The target was a polymerase nucleotidyl transferase domain-containing protein from Candidatus Moranbacteria. Its site spanned helices and loops bearing an aromatic patch, several acidic residues and two adjacent lysines.

Target sequence: MTKIQGLENYKSVEIQNTILSHIDYLREHFYLEDLDFSIQGIIPFGSRILGFPGRESDLDIKIQYIGSAREDDLFNALNNKKTRLNIEDIEVDFYPEKILTNC

Starting antibody Fv: VH: EVHLVESGGALVKPGGSLKLSCAASGFTIDNAVMSWVRQTPDKRLEWVATIGIDPSNIYYPDSVKGQFTISRDNAKNTLYLQMSSLKSEDTAMYYCSILVKLSGEYWGQGTSVTVSS VL: DVLMTQTPLSLPVSLGDQASISCKSSQSLQLSELNTYLEWYLQKPGQSPKLLVYKVSKRASGVPDRFSGSGSGTDFTLKISRVEAEDLGTYYCFQDSHDPDAFGGGTKLEIK

Here is the predicted structure of the unmutated complex.
Amino acid sequence: MTKIQGLENYKSVEIQNTILSHIDYLREHFYLEDLDFSIQGIIPFGSRILGFPGRESDLDIKIQYIGSAREDDLFNALNNKKTRLNIEDIEVDFYPEKILTNC
Amino acid sequence: EVHLVESGGALVKPGGSLKLSCAASGFTIDNAVMSWVRQTPDKRLEWVATIGIDPSNIYYPDSVKGQFTISRDNAKNTLYLQMSSLKSEDTAMYYCSILVKLSGEYWGQGTSVTVSS
Amino acid sequence: DVLMTQTPLSLPVSLGDQASISCKSSQSLQLSELNTYLEWYLQKPGQSPKLLVYKVSKRASGVPDRFSGSGSGTDFTLKISRVEAEDLGTYYCFQDSHDPDAFGGGTKLEIK
């Protein structure tokens, strides 16, 4: 289980559930109706995982998904200034990654 | 079903302060994106504040930054705009708005602020 | 800052005419293929603004299909195929692609 620097008091499942709840809220309240995506993985990465963040470093989160949505469309929808998530004052940056579909 | 009611608009002397309220009903504003937009007497619309899903995400244009403060009280289901150091150019009808699912964007009827010596 | 320029400022029409309103931005509003946050509002006299079109061309709930939005990049158009009395008022474009958010100056649709 990978620890996230600055969020060591949270279980990985708590971070994942927070992110999933946030994205579910976005589906309900933002212009996401034309983005077809189903989340398959939520993977922290970047400086807070590698152990060298500054105090103000963002939390980088890879969102692995299947569906027809383009990565750049999903990136802009998830990282909008109005939709952006913070966890304990740490800004979350989402990086969508389309993975192999079986259709 | 969503209804927004603005209040608190008044006639104020230059340099004064005023706190506007926007009471919401038919929808819980917890984690909603909400904004204040003003319409000046010449009918131009100007965005003046937004509070994001996360309430720490607060944005203002440079024209009111440091002068206006947006806030939200989820227990009262109410959005606020604290205005200070008011000037004649702040004279406007002030609307609040909320974005709701499936292309629903709701606006109140506005509250009038007049800054006059 | 993004400057939003609407033309014309006033558009006199007869009922049943087609109307066309232009909105130009000083920067591209396209962030990605599906994400161009350009909106159109109608404000009828004595009322607050009401959303007509979002994401350039998508009609908001309850908006008649005689309204159509189009355009890309920096150039956008709202068309009304057959103007009705209820369509009279001031139309505003609005961009939410870049900070700060910005409205156009408005186009008043009025009877000749």
């Amino acid at each position: 289980m990978t620890k996230i620097q600055g969020l060591e008091n949270y279980k990985s499942v708590e971070i994942q559930n927070t992110i999933l709840s946030h994205i579910d809220y976005l589906r309900e309240h933002f212009y996401l109706e034309d983005l077809d995506f189903s989340i398959q993985g939520i993977i922290p990465f970047g400086s807070r995982i590698l152990g060298f963040p500054g105090r103000e470093s963002d939390l980088d989160i890879k969102i692995q998904y299947i569906g027809s949505a383009r990565e750049d469309d999903l990136f802009n929808a998830l990282n909008n200034k109005k939709t952006r998530l913070n966890i304990e004052d740490i800004e979350v940056d989402f990086y969508p990654e389309k993975i192999l579909t079986n259709c | 079903e969503v209804h927004l009611v603005e209040s608190g608009g008044a006639l104020v002397k230059p340099g004064g302060s005023l706190k506007l309220s926007c009471a919401a009903s038919g929808f819980t504003i917890d984690n909603a994106v909400m904004s204040w937009v003003r319409q000046t007497p010449d009918k131009r619309l100007e965005w003046v504040a937004t509070i994001g899903i996360d309430p720490s995400n607060i944005y203002y244009p440079d024209s009111v930054k440091g002068q206006f403060t947006i806030s939200r009280d989820n227990a009262k289901n109410t959005l606020y705009l604290q205005m200070s150091s008011l000037k004649s150019e702040d004279t406007a009808m002030y609307y609040c708005s909320i974005l709701v699912k499936l292309s629903g964007e709701y606006w109140g009827q506005g509250t009038s602020v007049t800054v006059s010596s | 800052d993004v400057l939003m320029t609407q033309t014309p400022l006033s558009l006199p029409v007869s009922l049943g005419d087609q109307a066309s309103i232009s909105c130009k931005s000083s920067q591209s509003l396209q962030l990605s293929e599906l994400n161009t946050y350009l909106e159109w509002y109608l404000q009828k006299p004595g009322q607050s603004p009401k959303l007509l079109v979002y994401k350039v061309s998508k009609r908001a709930s309850g908006v008649p299909d005689r309204f159509s939005g189009s355009g890309s990049g920096t150039d956008f158009t709202l068309k009304i195929s057959r103007v009705e009395a209820e369509d009279l008022g001031t139309y505003y474009c609005f961009q939410d692609s870049h900070d700060p958010d910005a409205f156009g100056g408005g186009t008043k649709l009025e009877i000749k």

All structures and outcomes described here were computed, not measured. Numbering is sequential along each chain, and residues without a heavy-chain or light-chain label belong to the target. Each mutant was built on and compared with the reference, the best design up to that point.

## Heavy-chain Y59W and light-chain S32N

With heavy-chain Y59W and light-chain S32N, the binder was predicted to grip the target far worse. The tyrosine had packed against K81 and hydrogen-bonded to its backbone, while the serine had hydrogen-bonded to D73 and N76. No reliable pose emerged, and neither swap could be blamed alone.

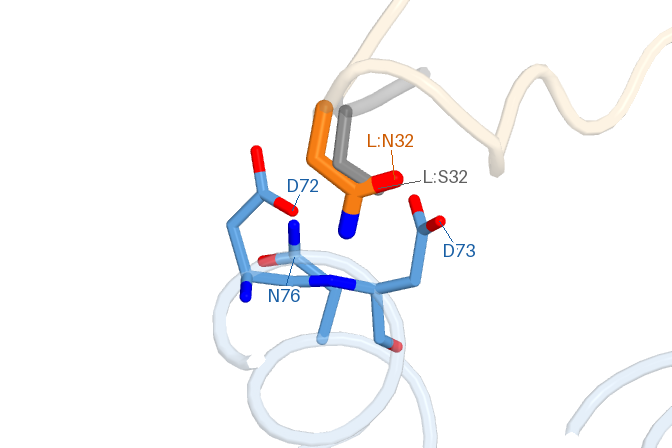
Light-chain S32N laid onto the earlier pose, with the old side chain gray, the new one orange, and target D72, D73 and N76 blue. Here and below, any dashes link polar atoms that lie close in one sampled model; the description keeps to bonds found in a majority of the models.

## Heavy-chain N31R

Next to the reference, the heavy-chain N31R mutant was predicted to bind better. Both residues lay against Y25 and formed a backbone hydrogen bond with it, so the contacts did not explain the gain. This mutant became the reference.

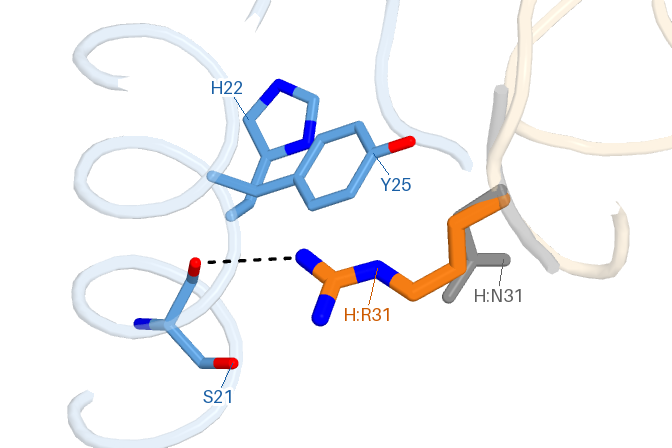
Heavy-chain N31R beside target S21, H22 and Y25.

## Light-chain Y37R

Light-chain Y37R disfavored modelled binding and was dropped. The tyrosine had packed against Y31, whereas arginine only grazed N80, and contacts with F30 and D73 were lost elsewhere. A charged group probably suited this aromatic neighbor poorly.

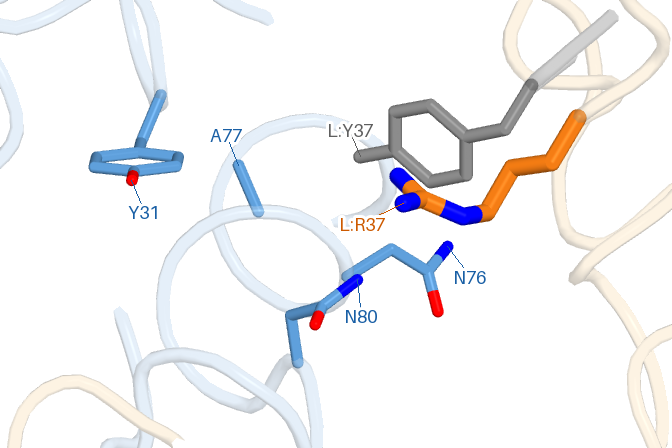
Light-chain Y37R beside target Y31, N76, A77 and N80.

## Heavy-chain A32I

With heavy-chain A32I, the predicted grip was worse, and alanine stayed. Both residues only brushed Y25, but heavy-chain T50 lost its packing against K82, and heavy-chain I53 lost contacts with K82 and T83. The branched side chain may have displaced the neighboring loop.

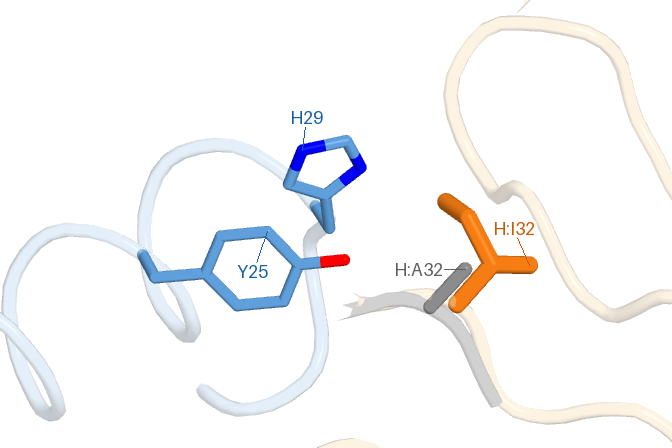
Heavy-chain A32I beside target Y25 and H29.

## Light-chain L31H

Compared with the reference, light-chain L31H was predicted to bind far worse and was discarded. Leucine had hydrogen-bonded to N76 through its backbone, and the mutant could not be placed reliably. The leucine side chain may have helped to shape CDR-L1.

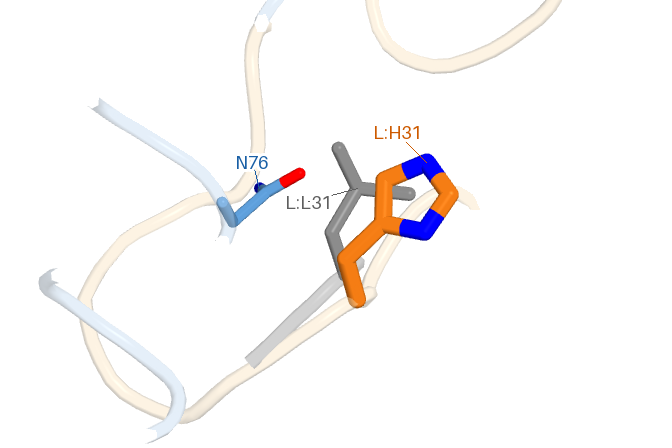
Light-chain L31H beside target N76.

## Light-chain L31F and D96A

Together, light-chain L31F and D96A strongly disfavored computed binding, and neither was kept. Alanine removed the carboxylate that had paired with K82, while phenylalanine replaced the leucine whose backbone met N76. The pose was uncertain, and either swap could have been responsible.

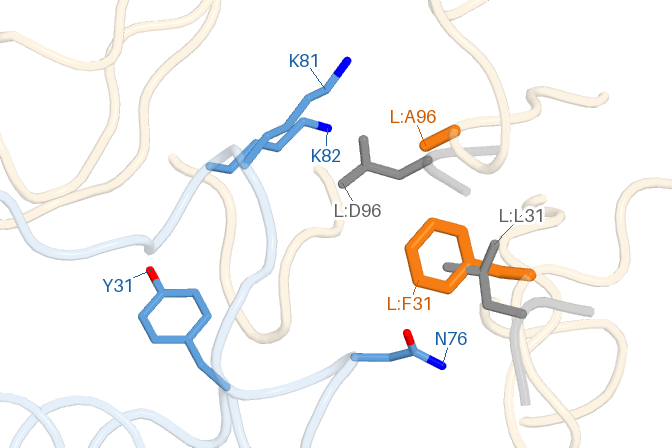
Light-chain L31F and D96A with target Y31, N76, K81 and K82.

## Light-chain Y37V and D101E

With light-chain Y37V and D101E, the predicted grip was about the same, so the reference stood. Valine gave up the packing against Y31, while glutamate preserved the salt bridges to K81 and K82. New CDR-H3 contacts with Y31 and N80 may have offset losses there and at F30, D73 and N86.

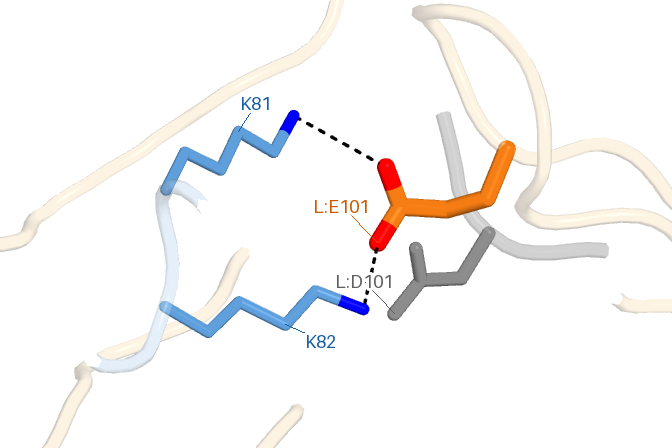
Light-chain D101E beside target K81 and K82.

## Light-chain S32R

Next to the reference, light-chain S32R was predicted to bind far worse and was rejected. Serine had fitted against D72 and D73 and hydrogen-bonded to D73 and N76, whereas the mutant had no dependable pose. Arginine's bulk probably outweighed any attraction to the aspartates.

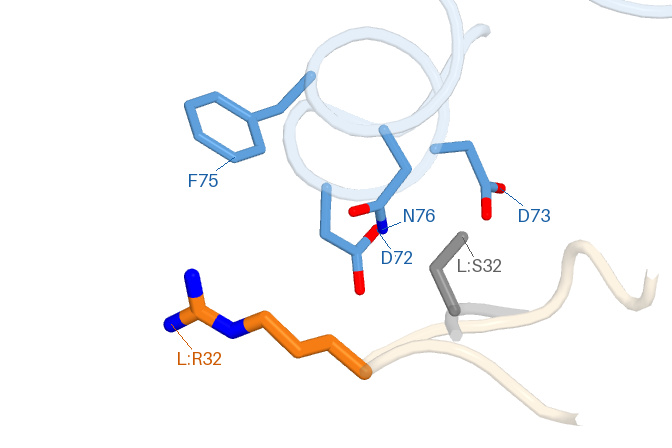
Light-chain S32R laid onto the earlier pose, with target D72, D73, F75 and N76.

## Heavy-chain R31N and light-chain L34S

Heavy-chain R31N with light-chain L34S disfavored predicted binding, and the pair was dropped. The Y25 contacts persisted and serine added a hydrogen bond to D73, leaving the decline unexplained by contacts. Undoing the earlier favorable swap plausibly contributed.

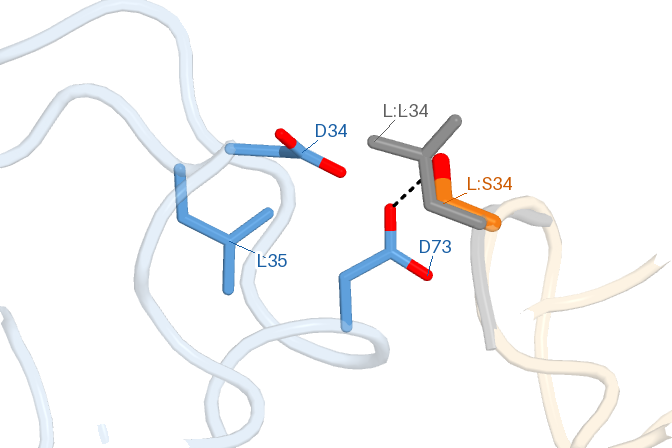
Light-chain L34S beside target D34, L35 and D73.

## Heavy-chain F27Y and R31E

With heavy-chain F27Y and R31E, the modelled grip was about the same, and the reference was retained. Tyrosine turned a glancing contact with Y25 into a hydrogen bond, and glutamate kept arginine's contacts. Either positive charge was unnecessary here or the two swaps offset each other.

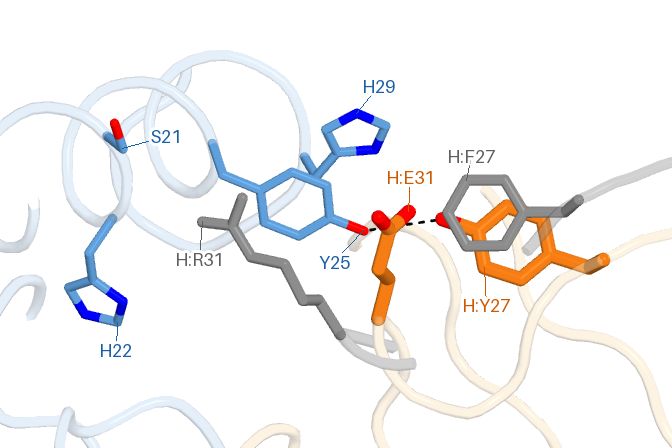
Heavy-chain F27Y and R31E with target S21, H22, Y25 and H29.

## Light-chain Y37L

Relative to the reference, light-chain Y37L was predicted to bind better and was carried forward. Leucine maintained the packing against Y31. Heavy-chain K101 gained a salt bridge to E33, and heavy-chain L102 reached N80 and K82, although other contacts with F30, E33 and D34 lapsed. The smaller hydrophobic side chain may have let CDR-H3 settle closer.

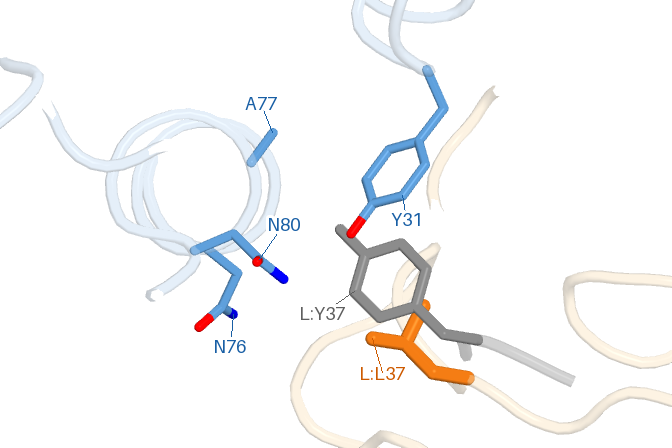
Light-chain Y37L beside target Y31, N76, A77 and N80.

## Light-chain D101S

Light-chain D101S had a roughly neutral influence on predicted binding and was not adopted. A hydrogen bond to K81 replaced the salt bridge to K82. Light-chain Y54 regained its bond to E33, while some heavy-chain packing at F30 and K82 disappeared. This particular carboxylate appeared dispensable.

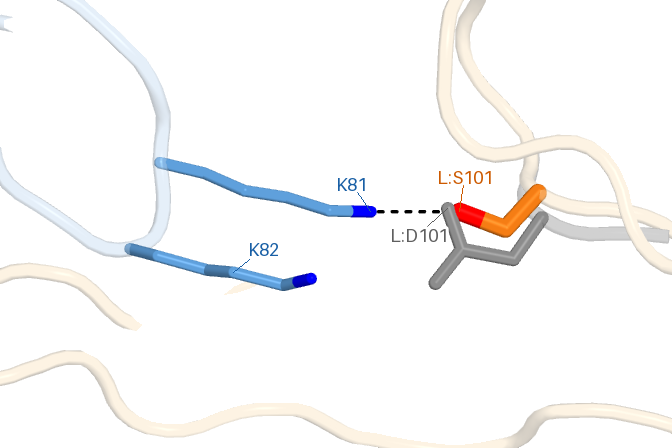
Light-chain D101S beside target K81 and K82.

## Light-chain S32K and L37V

With light-chain S32K and L37V, the computed grip was worse, and both were discarded. Lysine only skimmed D72 and N76, without serine's hydrogen bonds, and two neighboring backbone bonds to D73 vanished. Valine no longer reached Y31. Either loss could have mattered.

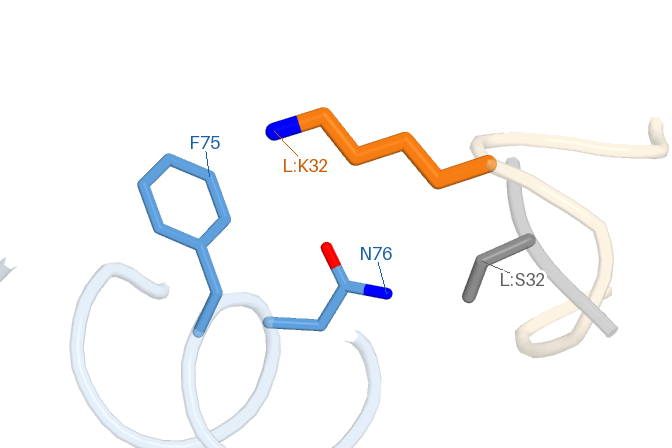
Light-chain S32K with target F75 and N76, the old binder laid onto the new pose.

## Heavy-chain R31F

Next to the reference, heavy-chain R31F was predicted to bind far worse, so arginine stayed. Arginine had rested against Y25, but the mutant yielded no trustworthy pose. Given the asparagine and glutamate results, this position seemed to prefer polar side chains despite its aromatic partner.

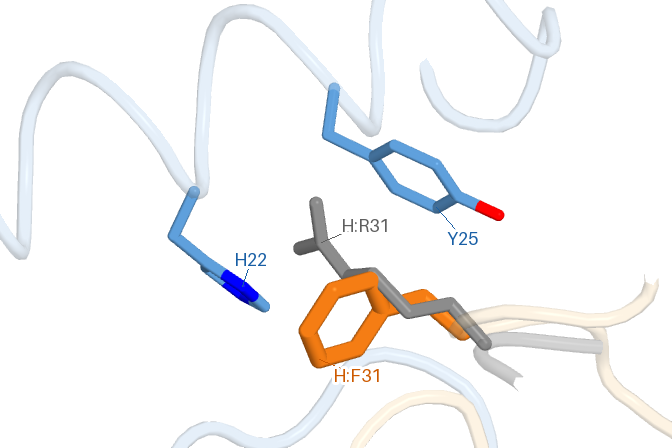
Heavy-chain R31F beside target H22 and Y25.

## Heavy-chain Y59Q and light-chain L37I

Heavy-chain Y59Q with light-chain L37I disfavored modelled binding, and neither was retained. Glutamine made only marginal contact with K81 and K82, losing tyrosine's packing and hydrogen bond, and isoleucine lost leucine's contact with Y31. Light-chain K55 recovered its salt bridge to D34, apparently without making up the difference.

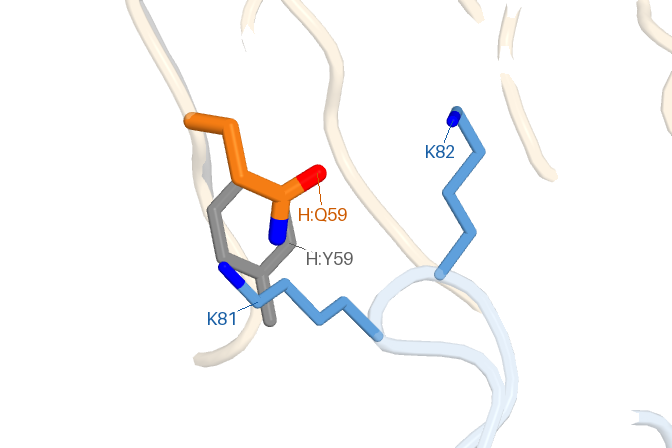
Heavy-chain Y59Q beside target K81 and K82.

## Heavy-chain G104M and light-chain D101Y

With heavy-chain G104M and light-chain D101Y, the binder was predicted to grip better and became the reference. Tyrosine traded the K82 salt bridge for packing, plausibly along the lysine's hydrocarbon stem, while several heavy-chain contacts with F30 were lost. Neither glycine nor methionine touched the target consistently, so any effect there was probably indirect. The two contributions could not be separated.

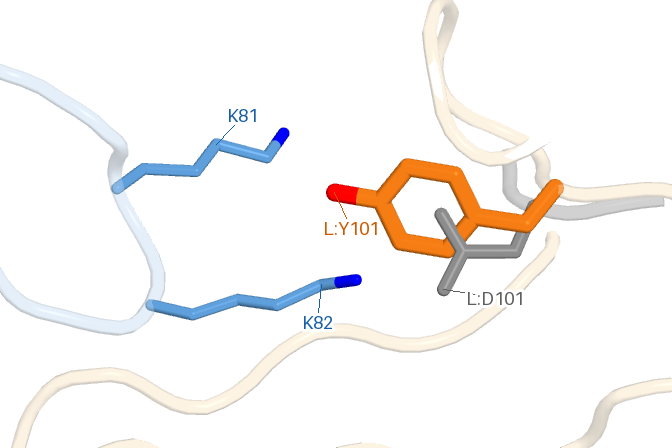
Light-chain D101Y beside target K81 and K82.

## Light-chain S32E

Compared with the reference, light-chain S32E was predicted to bind far worse and was rejected. Glutamate lost serine's hydrogen bonds and only grazed D72, F75 and N76, while target E33 switched partners from heavy-chain K101 to light-chain K55. Size was again a likely cause, perhaps compounded by repulsion from the aspartates.

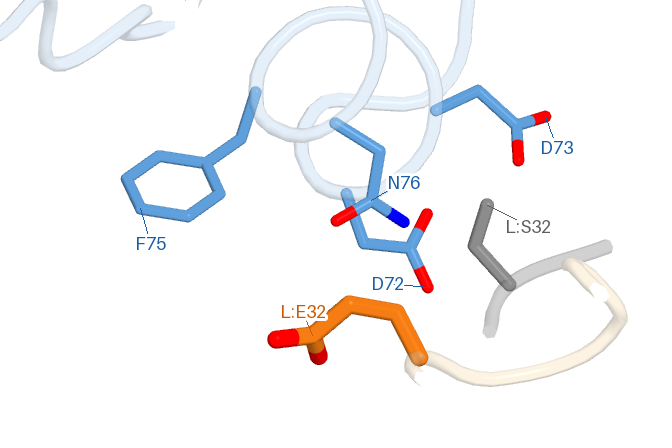
Light-chain S32E beside target D72, D73, F75 and N76.

## The resulting design

The best design carried heavy-chain N31R and G104M with light-chain Y37L and D101Y. It was predicted to bind far better than the starting Fv, with moderate confidence in its interface.

Final sequence: VH: EVHLVESGGALVKPGGSLKLSCAASGFTIDRAVMSWVRQTPDKRLEWVATIGIDPSNIYYPDSVKGQFTISRDNAKNTLYLQMSSLKSEDTAMYYCSILVKLSMEYWGQGTSVTVSS VL: DVLMTQTPLSLPVSLGDQASISCKSSQSLQLSELNTLLEWYLQKPGQSPKLLVYKVSKRASGVPDRFSGSGSGTDFTLKISRVEAEDLGTYYCFQDSHDPYAFGGGTKLEIK

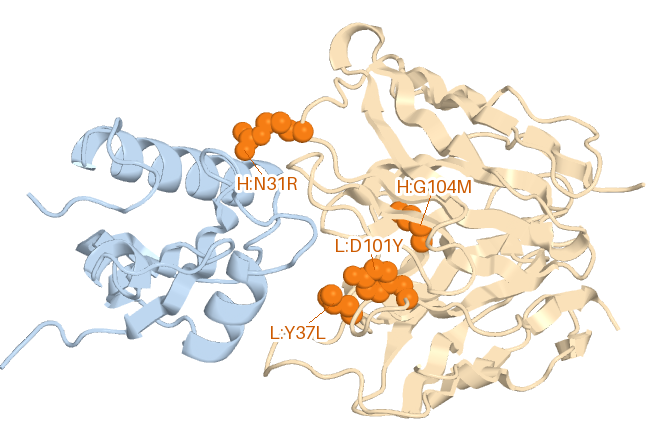
The final complex, with the target pale blue, the binder pale orange and side chains that differ from the start as orange spheres.

The predictions favored a binder that surrounded K81 and K82 with both charge and packing. Light-chain D96 and D99 supplied salt bridges, while heavy-chain Y59, heavy-chain L102 and light-chain Y101 were among the residues packed against the lysines. Heavy-chain I53 lay against Y25 and T83, and heavy-chain S56 and N57 hydrogen-bonded to N86. Heavy-chain K101 and light-chain K58 paired with E33 and D34, respectively. Many of these positions were never varied.

At D73 and N76, the predictions favored a small hydrogen-bonding residue, light-chain S32, as every mutant with a larger replacement fared worse regardless of charge. They also favored a long polar side chain at heavy-chain 31 and leucine at light-chain 37, although that leucine was not among the final design's steady contacts. They argued against phenylalanine at heavy-chain 31, added bulk at heavy-chain 32, rings at light-chain 31 and arginine at light-chain 37. Replacing heavy-chain Y59 or light-chain D96 also looked unfavorable, though that evidence came only from paired swaps.